Antibody variants against a Pseudomonadota HMA domain-containing protein

This site asks a binder to handle two kinds of chemistry at once. Its loops are rich in carboxylates, which are costly to bury without polar partners, while the neighboring helices mix aliphatic side chains with charged ones. The target is an HMA domain-containing protein from Pseudomonadota, and the binder is an antibody Fv. All structures and binding outcomes here come from computational prediction, and none has been measured.

Target sequence: MAIFRINDMKCGACAPRIQRSILAIDDEAKIGVNARDKTVQVSGDLSDTDYMLAIQAAGYTPELLALAEAEQANAEKPQTKCCDSTSVKTSCCG

Starting design: VH: QVQLVQSGAEVKKPGSSVKVSCKASGGSFNKYLFHWVRQAPGQGLEWMGGIAPREGTTDYNQRFKGRVTITADESTSTAYMELSSLRSEDTAVYYCARGLRLGSGVILIDYWGQGTLVTVSS VL: DIVMTQTPLSLSVTPGQPASISCRSSQSLVDSDGFNLLHWYLQKPGQSPQLLIYFASKRLSGVPDRFSGSGSGTDFTLKISRVEAEDVGVYYCMQTLQLPFTFGQGTKLEIK

Modelled complex:
């Protein structure tokens, strides 16, 4: 399990692009995106650097979190919204 | 981290064959591509071919006219390149390199093995 | 085959000065999705090649930001804003648009 912080991910609408890029190298990867926390969790059988490369190739700047940083990120869940889930056809990432 | 470790240097006679191994660790062998690139002494890089182990498909540079055979063994996480009918001009360092298929099938070659010197002399 | 032409073939640079290496392809390297399939490698003395820049301008994680790539279509440039002693080696451009994949001749960077 690798957890990346992606501070230039502006909203959850970036998630499909990041997921597609990861699935291109690993079609069996399990991916969790938290747009509020700007984190992406990847569980798969490739290396952390492989998933970092895929995210970077999608145009983002990933940072691999250590265990302590990952726990701190989860505990600091601010109530910030990039895109309202009730909004239709809005993409913050283009 | 992906690591590629190649077999040791070899001295071969003209007309013989050489088979170089490339053992991958630190990832999932079947999801990688493996490419072979050679470099004659004091010269540039030349792509020889590659394999996609999961699909079992290979591509070869036609410059080698069927003298190159690239194979993979998933059970040992090892790719192989065999070059037959060796000539003196085949003296080179032979590199294996790991590739990823990115985006719309675009291939990126990023990690290289340490290289294997093959010397062909009579 | 796509021919890749690098200039200069040799470059001698004072530490701290910039360096620029050109790569030209015999045909456009833009794929159907608009990506430039041109990559830059450094081979340090006695070492294997290492990837620096991919898709013409994307810097691989861990590569110093003094390296930058630019260009599109047939004309590409690798720049080093301030050359350091560790940058010595041979720089290669490589295309992966079509088989066979091909490299430029290499540009040897030396410190003077």
């Amino acid at each position: 399990m690798a957890i990346f912080r992606i501070n230039d991910m502006k909203c959850g609408a970036c998630a499909p692009r990041i997921q597609r890029s990861i699935l291109a190298i690993d079609d069996e990867a399990k991916i969790g995106v938290n747009a509020r926390d700007k984190t992406v969790q990847v569980s798969g059988d490739l290396s952390d650097t492989d998933y970092m490369l895929a995210i970077q190739a999608a145009g983002y700047t990933p940072e691999l979190l250590a265990l302590a940083e990952a726990e701190q990120a989860n505990a600091e869940k601010p109530q910030t919204k990039c895109c309202d889930s009730t909004s239709v056809k809005t993409s913050c990432c283009g | 981290q992906v690591q590629l470790v190649q077999s040791g240097a070899e001295v071969k006679k003209p007309g013989s064959s050489v088979k170089v191994s490339c053992k991958a660790s630190g990832g999932s062998f079947n999801k990688y591509l493996f490419h072979w690139v050679r470099q004659a002494p004091g010269q540039g890089l030349e792509w020889m071919g590659g394999i996609a182990p999961r699909e079992g498909t290979t591509d070869y540079n036609q410059r080698f006219k069927g003298r190159v055979t690239i194979t993979a063994d998933e059970s040992t996480s090892t790719a192989y390149m065999e070059l037959s009918s060796l000539r003196s001009e085949d003296t080179a360092v032979y590199y294996c390199a790991r590739g990823l298929r990115l985006g719309s099938g675009v291939i990126l070659i990023d990690y290289w093995g340490q290289g294997t010197l093959v010397t062909v002399s009579s | 085959d796509i021919v890749m032409t690098q200039t200069p073939l040799s470059l001698s640079v004072t530490p701290g000065q910039p360096a620029s290496i050109s790569c030209r392809s015999s045909q456009s390297l833009v794929d159907s999705d608009g990506f430039n399939l041109l990559h830059w490698y450094l081979q340090k003395p006695g070492q294997s090649p290492q990837l620096l820049i991919y898709f013409a301008s994307k810097r691989l994680s861990g590569v110093p930001d003094r390296f930058s790539g630019s260009g599109s279509g047939t004309d590409f440039t690798l720049k080093i804003s301030r050359v350091e002693a560790e940058d010595v080696g041979v720089y290669y451009c490589m295309q992966t648009l079509q088989l066979p994949f091909t490299f430029g001749q290499g540009t040897k960077l030396e410190i003077k």

Binder residues are marked HC (heavy chain) or LC (light chain) and numbered sequentially along each chain. At the start, HC Lys31 forms salt bridges with target Asp26, Glu28 and Asp45, HC Arg54 with target Asp27 and Glu28, and HC Arg98 with target Asp50. HC Leu100, HC Leu108 and LC Tyr54 cover target Ile25, Leu53 and Ala57. Each variant is built on and compared with the best design so far, called the reference.

HC R101N/L102I/G103N/Y111N ranks about level with the reference. In CDR-H3, HC Ile102 settles against target Leu53 and Ala57, where leucine only grazed Ile25 and Ala57, and LC Tyr54 and Lys58 gain contact with target Gln56. However, HC Leu108 leaves target Leu53 and HC Arg54 loses target Glu28, so the gains and losses may cancel.

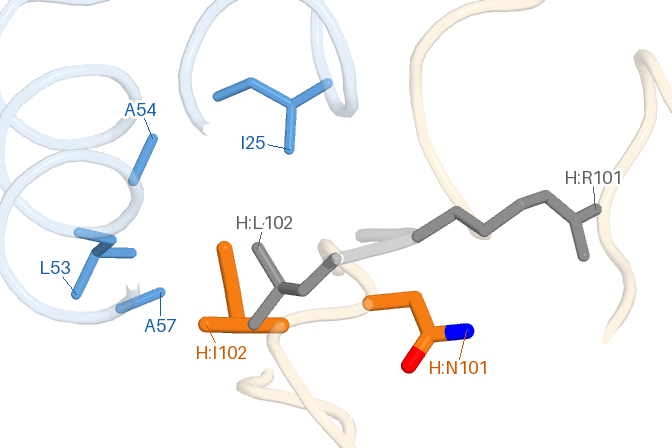
HC L102I/R101N beside target Ile25, Leu53, Ala54 and Ala57, with old side chains gray, new ones orange and target residues blue. In every panel, a dashed line is a polar contact in that particular model; the text counts only contacts that most of the models share.

HC S28Y/L100Y/G103Y with LC Y54R brings no clear predicted change. HC Tyr28 trades target Asp45 for Leu46, HC Tyr100 reaches beyond target Ile25 to Leu53 and Ala57, and HC Tyr103 meets target Arg20. LC Arg54 gives up the tyrosine's contacts and hydrogen bonds to the backbone of target Gln56 and Tyr60. The pose also differs, making individual effects hard to separate.

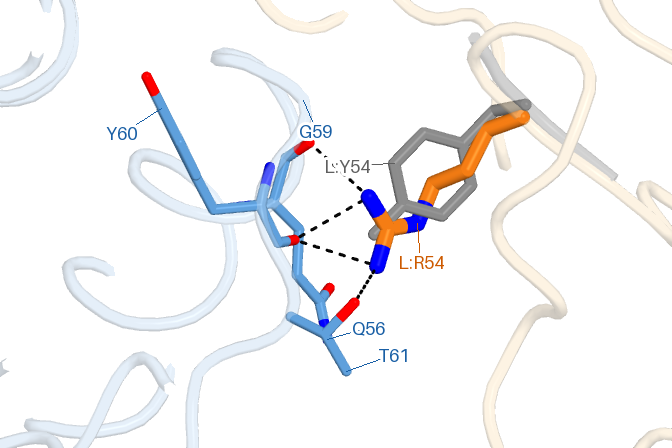
LC Y54R near target Gln56, Gly59, Tyr60 and Thr61, with the old binder laid onto the new pose.

HC R54Y with LC K58D is expected to be a far weaker binder. The variant cannot be placed reliably, so only the old contacts offer clues. Tyrosine cannot reproduce HC Arg54's salt bridges to target Asp27 and Glu28, and LC Asp58 reverses a charge near target Gln56, Ala57 and Gly59. Either could be responsible.

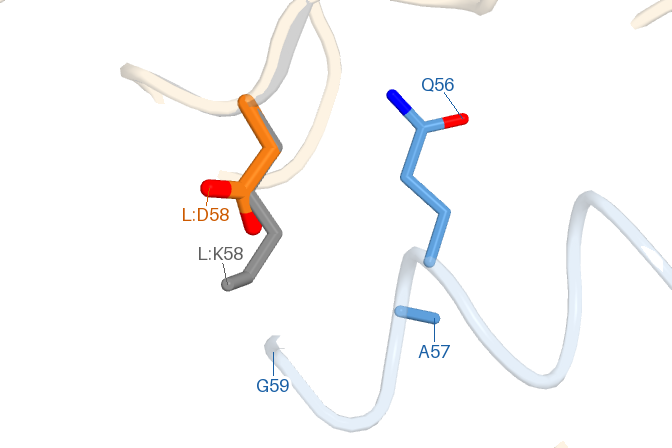
LC K58D laid onto the earlier pose, near target Gln56, Ala57 and Gly59.

HC L100R/G103L/V106P/D110N gives a large predicted loss, and its binding geometry is uncertain. HC Leu100 lay against target Ile25, a nonpolar partner poorly suited to arginine, and proline may constrain CDR-H3 unfavorably. Both are plausible causes, but neither is isolated.

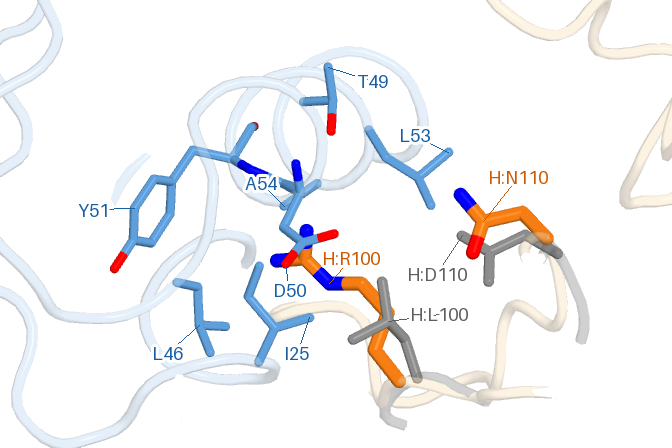
HC L100R/D110N laid onto the earlier pose, among target residues including Ile25, Asp50 and Leu53.

HC R101I/L108I with LC L60F/S61D ranks far lower, again without a dependable pose. In the reference, HC Leu108 rests on target Leu53 and LC Ser61 makes a backbone hydrogen bond to target Gln56, while the other replaced residues make only glancing contact. Phenylalanine might crowd this helix, though the contacts do not establish a cause.

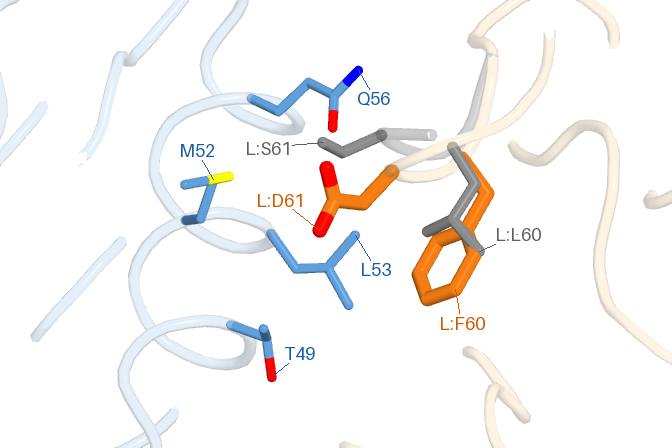
LC L60F/S61D laid onto the earlier pose, by target Thr49, Met52, Leu53 and Gln56.

HC K31R/Y32M is predicted to destabilize the complex. Its new contacts are too uncertain to read. Arginine keeps the charge of HC Lys31 but may fit the acidic cluster differently, while methionine lacks the hydroxyl that suits HC Tyr32 to hydrogen bonding with target Asp50.

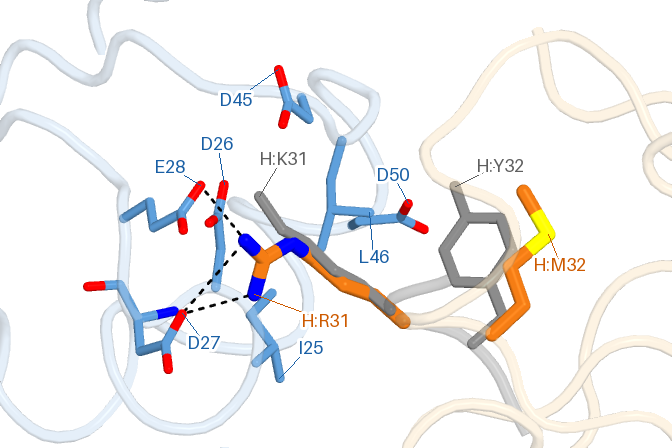
HC K31R/Y32M with target Asp26, Glu28, Asp45, Leu46 and Asp50.

For HC G26A/Y32K/L108I with LC S61D, predicted binding is essentially unchanged. HC Lys32 keeps contact with target Leu46 and replaces the hydrogen bond to Asp50 with a salt bridge, and HC Ile108 still covers target Leu53. LC Asp61 loses target Gln56, and HC Arg54 loses target Glu28. Since HC L108I and LC S61D are tolerated here, their earlier poor showing more likely reflects HC R101I, LC L60F or the combination.

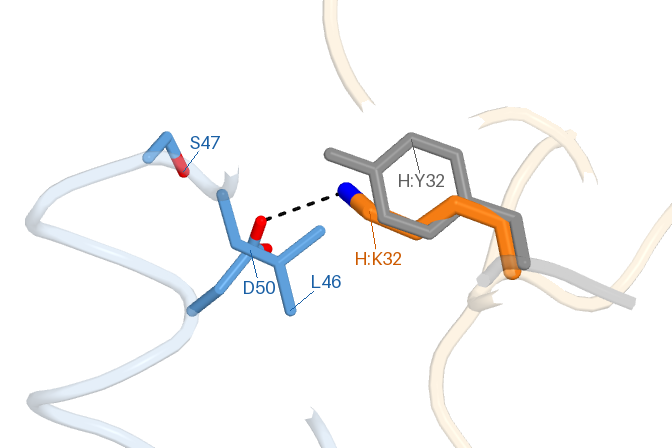
HC Y32K beside target Leu46, Ser47 and Asp50.

LC L60A/L97I ranks alongside the reference. LC Ala60 gives up leucine's faint contact with target Leu53 and Gln56, and LC position 97 has no lasting contact either way. The bridge from HC Arg54 to target Glu28 again disappears at little apparent cost.

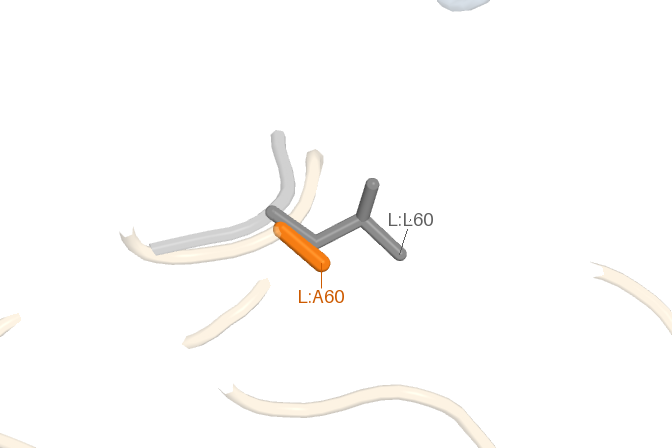
LC L60A with the old binder laid onto the new pose and no target residue close enough to draw.

HC Y32L/L33K/D110N with LC K58N yields neither a clear predicted gain nor a loss. HC Leu32 loses the hydrogen bond to target Asp50 and most contact with Leu46. Meanwhile, HC Asn110 replaces a carboxylate close to target Asp50 with an amide that hydrogen bonds to it. Relief of that repulsion may offset the missing tyrosine.

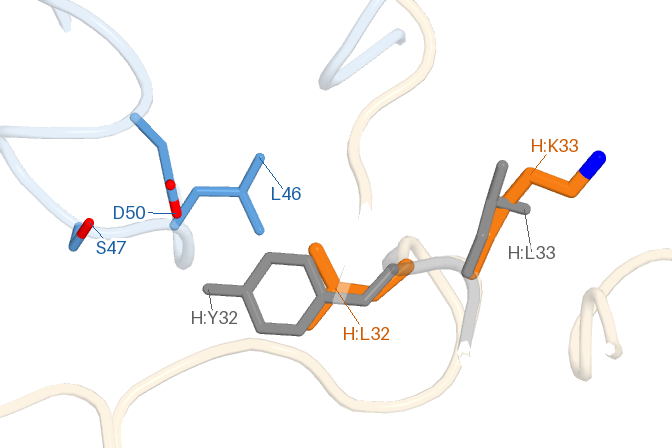
HC Y32L/L33K near target Leu46, Ser47 and Asp50.

LC R59S leaves the ranking about where it was. The backbone hydrogen bond to target Gln56 disappears with nothing in its place, suggesting that it contributes little. The starting design remains the reference.

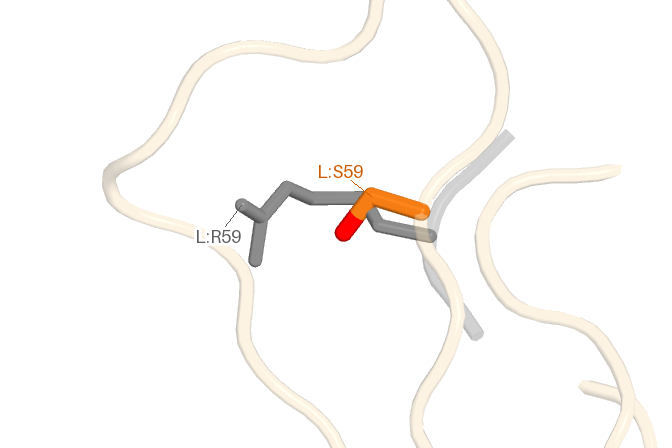
LC R59S, with no target residue within drawing distance.

HC S28A/G103L is expected to be a far stronger binder and becomes the reference. HC Gly103 only skimmed target Ala24, whereas leucine lies against target Arg17, Arg20, Ser21 and Ala58. Arginine's methylene groups can make a good surface for an aliphatic side chain. HC Ala28 gives up a hydrogen bond to target Asp45, and LC Tyr54 gains contact with target Gln56. The leucine is the likelier contributor, although it is not tested alone and did not rescue the earlier variant containing HC L100R.

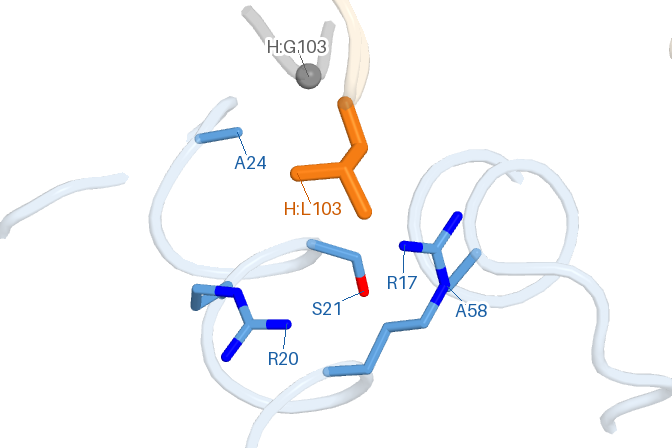
HC G103L with target Arg17, Arg20, Ser21, Ala24 and Ala58.

LC L60Q is predicted to stabilize the complex and is carried forward. Leucine brushed target Thr49 and Leu53, glutamine brushes only Leu53, and LC Tyr54 loses its packing against target Gln56. These contacts do not explain the improvement.

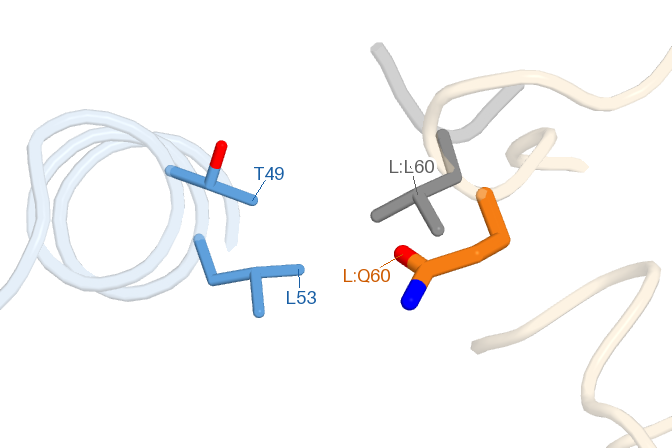
LC L60Q near target Thr49 and Leu53.

HC L103Y ranks lower, so leucine stays. Tyrosine retains target Arg20 and Ser21 but loses Arg17 and Ala58. The salt bridge from LC Asp33 to target Arg17 also goes, as does contact between LC Phe35 and target Gly59. A long, flat ring seems to fit this patch less well than a branched aliphatic group.

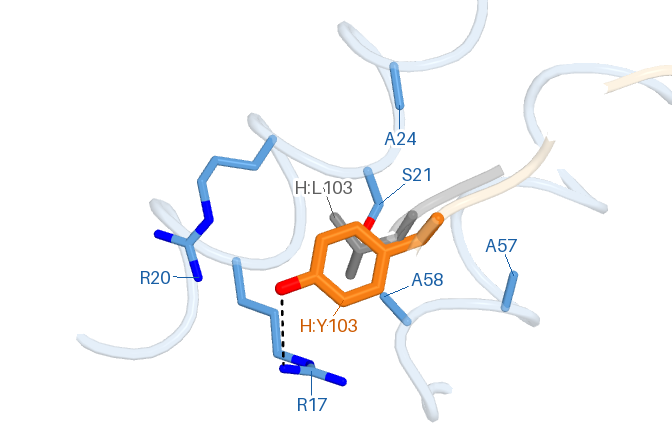
HC L103Y among target Arg17, Arg20, Ser21, Ala24, Ala57 and Ala58.

HC S104G/V106A/D110N with LC F35D produces a predicted gain, and the whole set enters the reference. HC Asn110 removes the negative charge beside target Asp50, while HC positions 104 and 106 stay out of steady contact. LC Asp35 abandons phenylalanine's contacts with target Ala57 and Gly59, and LC Tyr54 and Lys58 take up Ala57 as HC Leu102 leaves it. HC Leu103 loses target Ala58, and LC Asp33 loses target Arg17. Reduced repulsion is a reasonable explanation, but HC D110N also appeared in a level variant and a far lower one, so it cannot take sole credit.

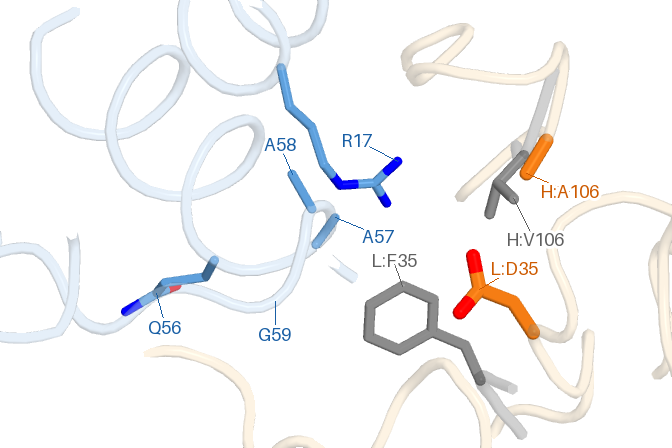
LC F35D and HC V106A with target Arg17, Gln56, Ala57, Ala58 and Gly59.

LC Q60V is expected to bind about as well as the reference and is not adopted. Valine sits more fully against target Leu53, HC Leu102 and Leu103 gain target Ala54 and Ala24 respectively, and HC Asn110 hydrogen bonds to target Asp50. Added contacts evidently need not raise the ranking.

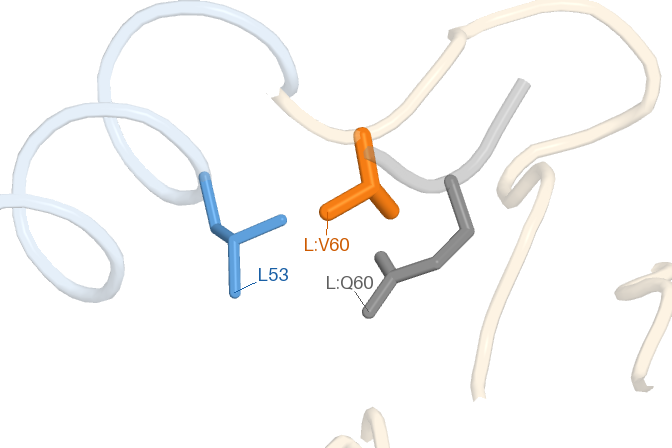
LC Q60V beside target Leu53.

The best design overall carries HC S28A/G103L/S104G/V106A/D110N and LC F35D/L60Q. It ranks far above the start, and its interface is predicted with confidence.

Final design: VH: QVQLVQSGAEVKKPGSSVKVSCKASGGAFNKYLFHWVRQAPGQGLEWMGGIAPREGTTDYNQRFKGRVTITADESTSTAYMELSSLRSEDTAVYYCARGLRLLGGAILINYWGQGTLVTVSS VL: DIVMTQTPLSLSVTPGQPASISCRSSQSLVDSDGDNLLHWYLQKPGQSPQLLIYFASKRQSGVPDRFSGSGSGTDFTLKISRVEAEDVGVYYCMQTLQLPFTFGQGTKLEIK

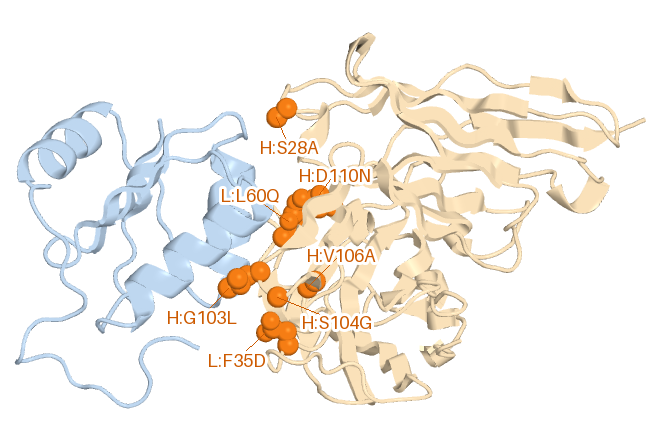
The final complex, with the target pale blue, the binder pale orange and side chains that differ from the start as orange spheres.

On the acidic side of this target, the predictions favor positive partners: HC Lys31 for target Asp26, Glu28 and Asp45, HC Arg54 for target Asp27, and HC Arg98 for target Asp50. That last carboxylate also appears to suit tyrosine or lysine at HC 32 and a neutral amide at HC 110. Along the helices, they favor aliphatic packing, with HC Leu100 on target Ile25, leucine or isoleucine at HC 108 on target Leu53, and HC Leu103 across target Arg17, Arg20 and Ser21. LC Tyr54, Phe55 and Lys58 cover target Ala57, and glutamine and valine serve about equally at LC 60.

The clearest substitution to avoid is tyrosine for HC Leu103. HC R54Y, L100R, R101I, V106P and K31R/Y32M, along with LC K58D and L60F, also warrant caution, though their predicted losses arise only in combinations.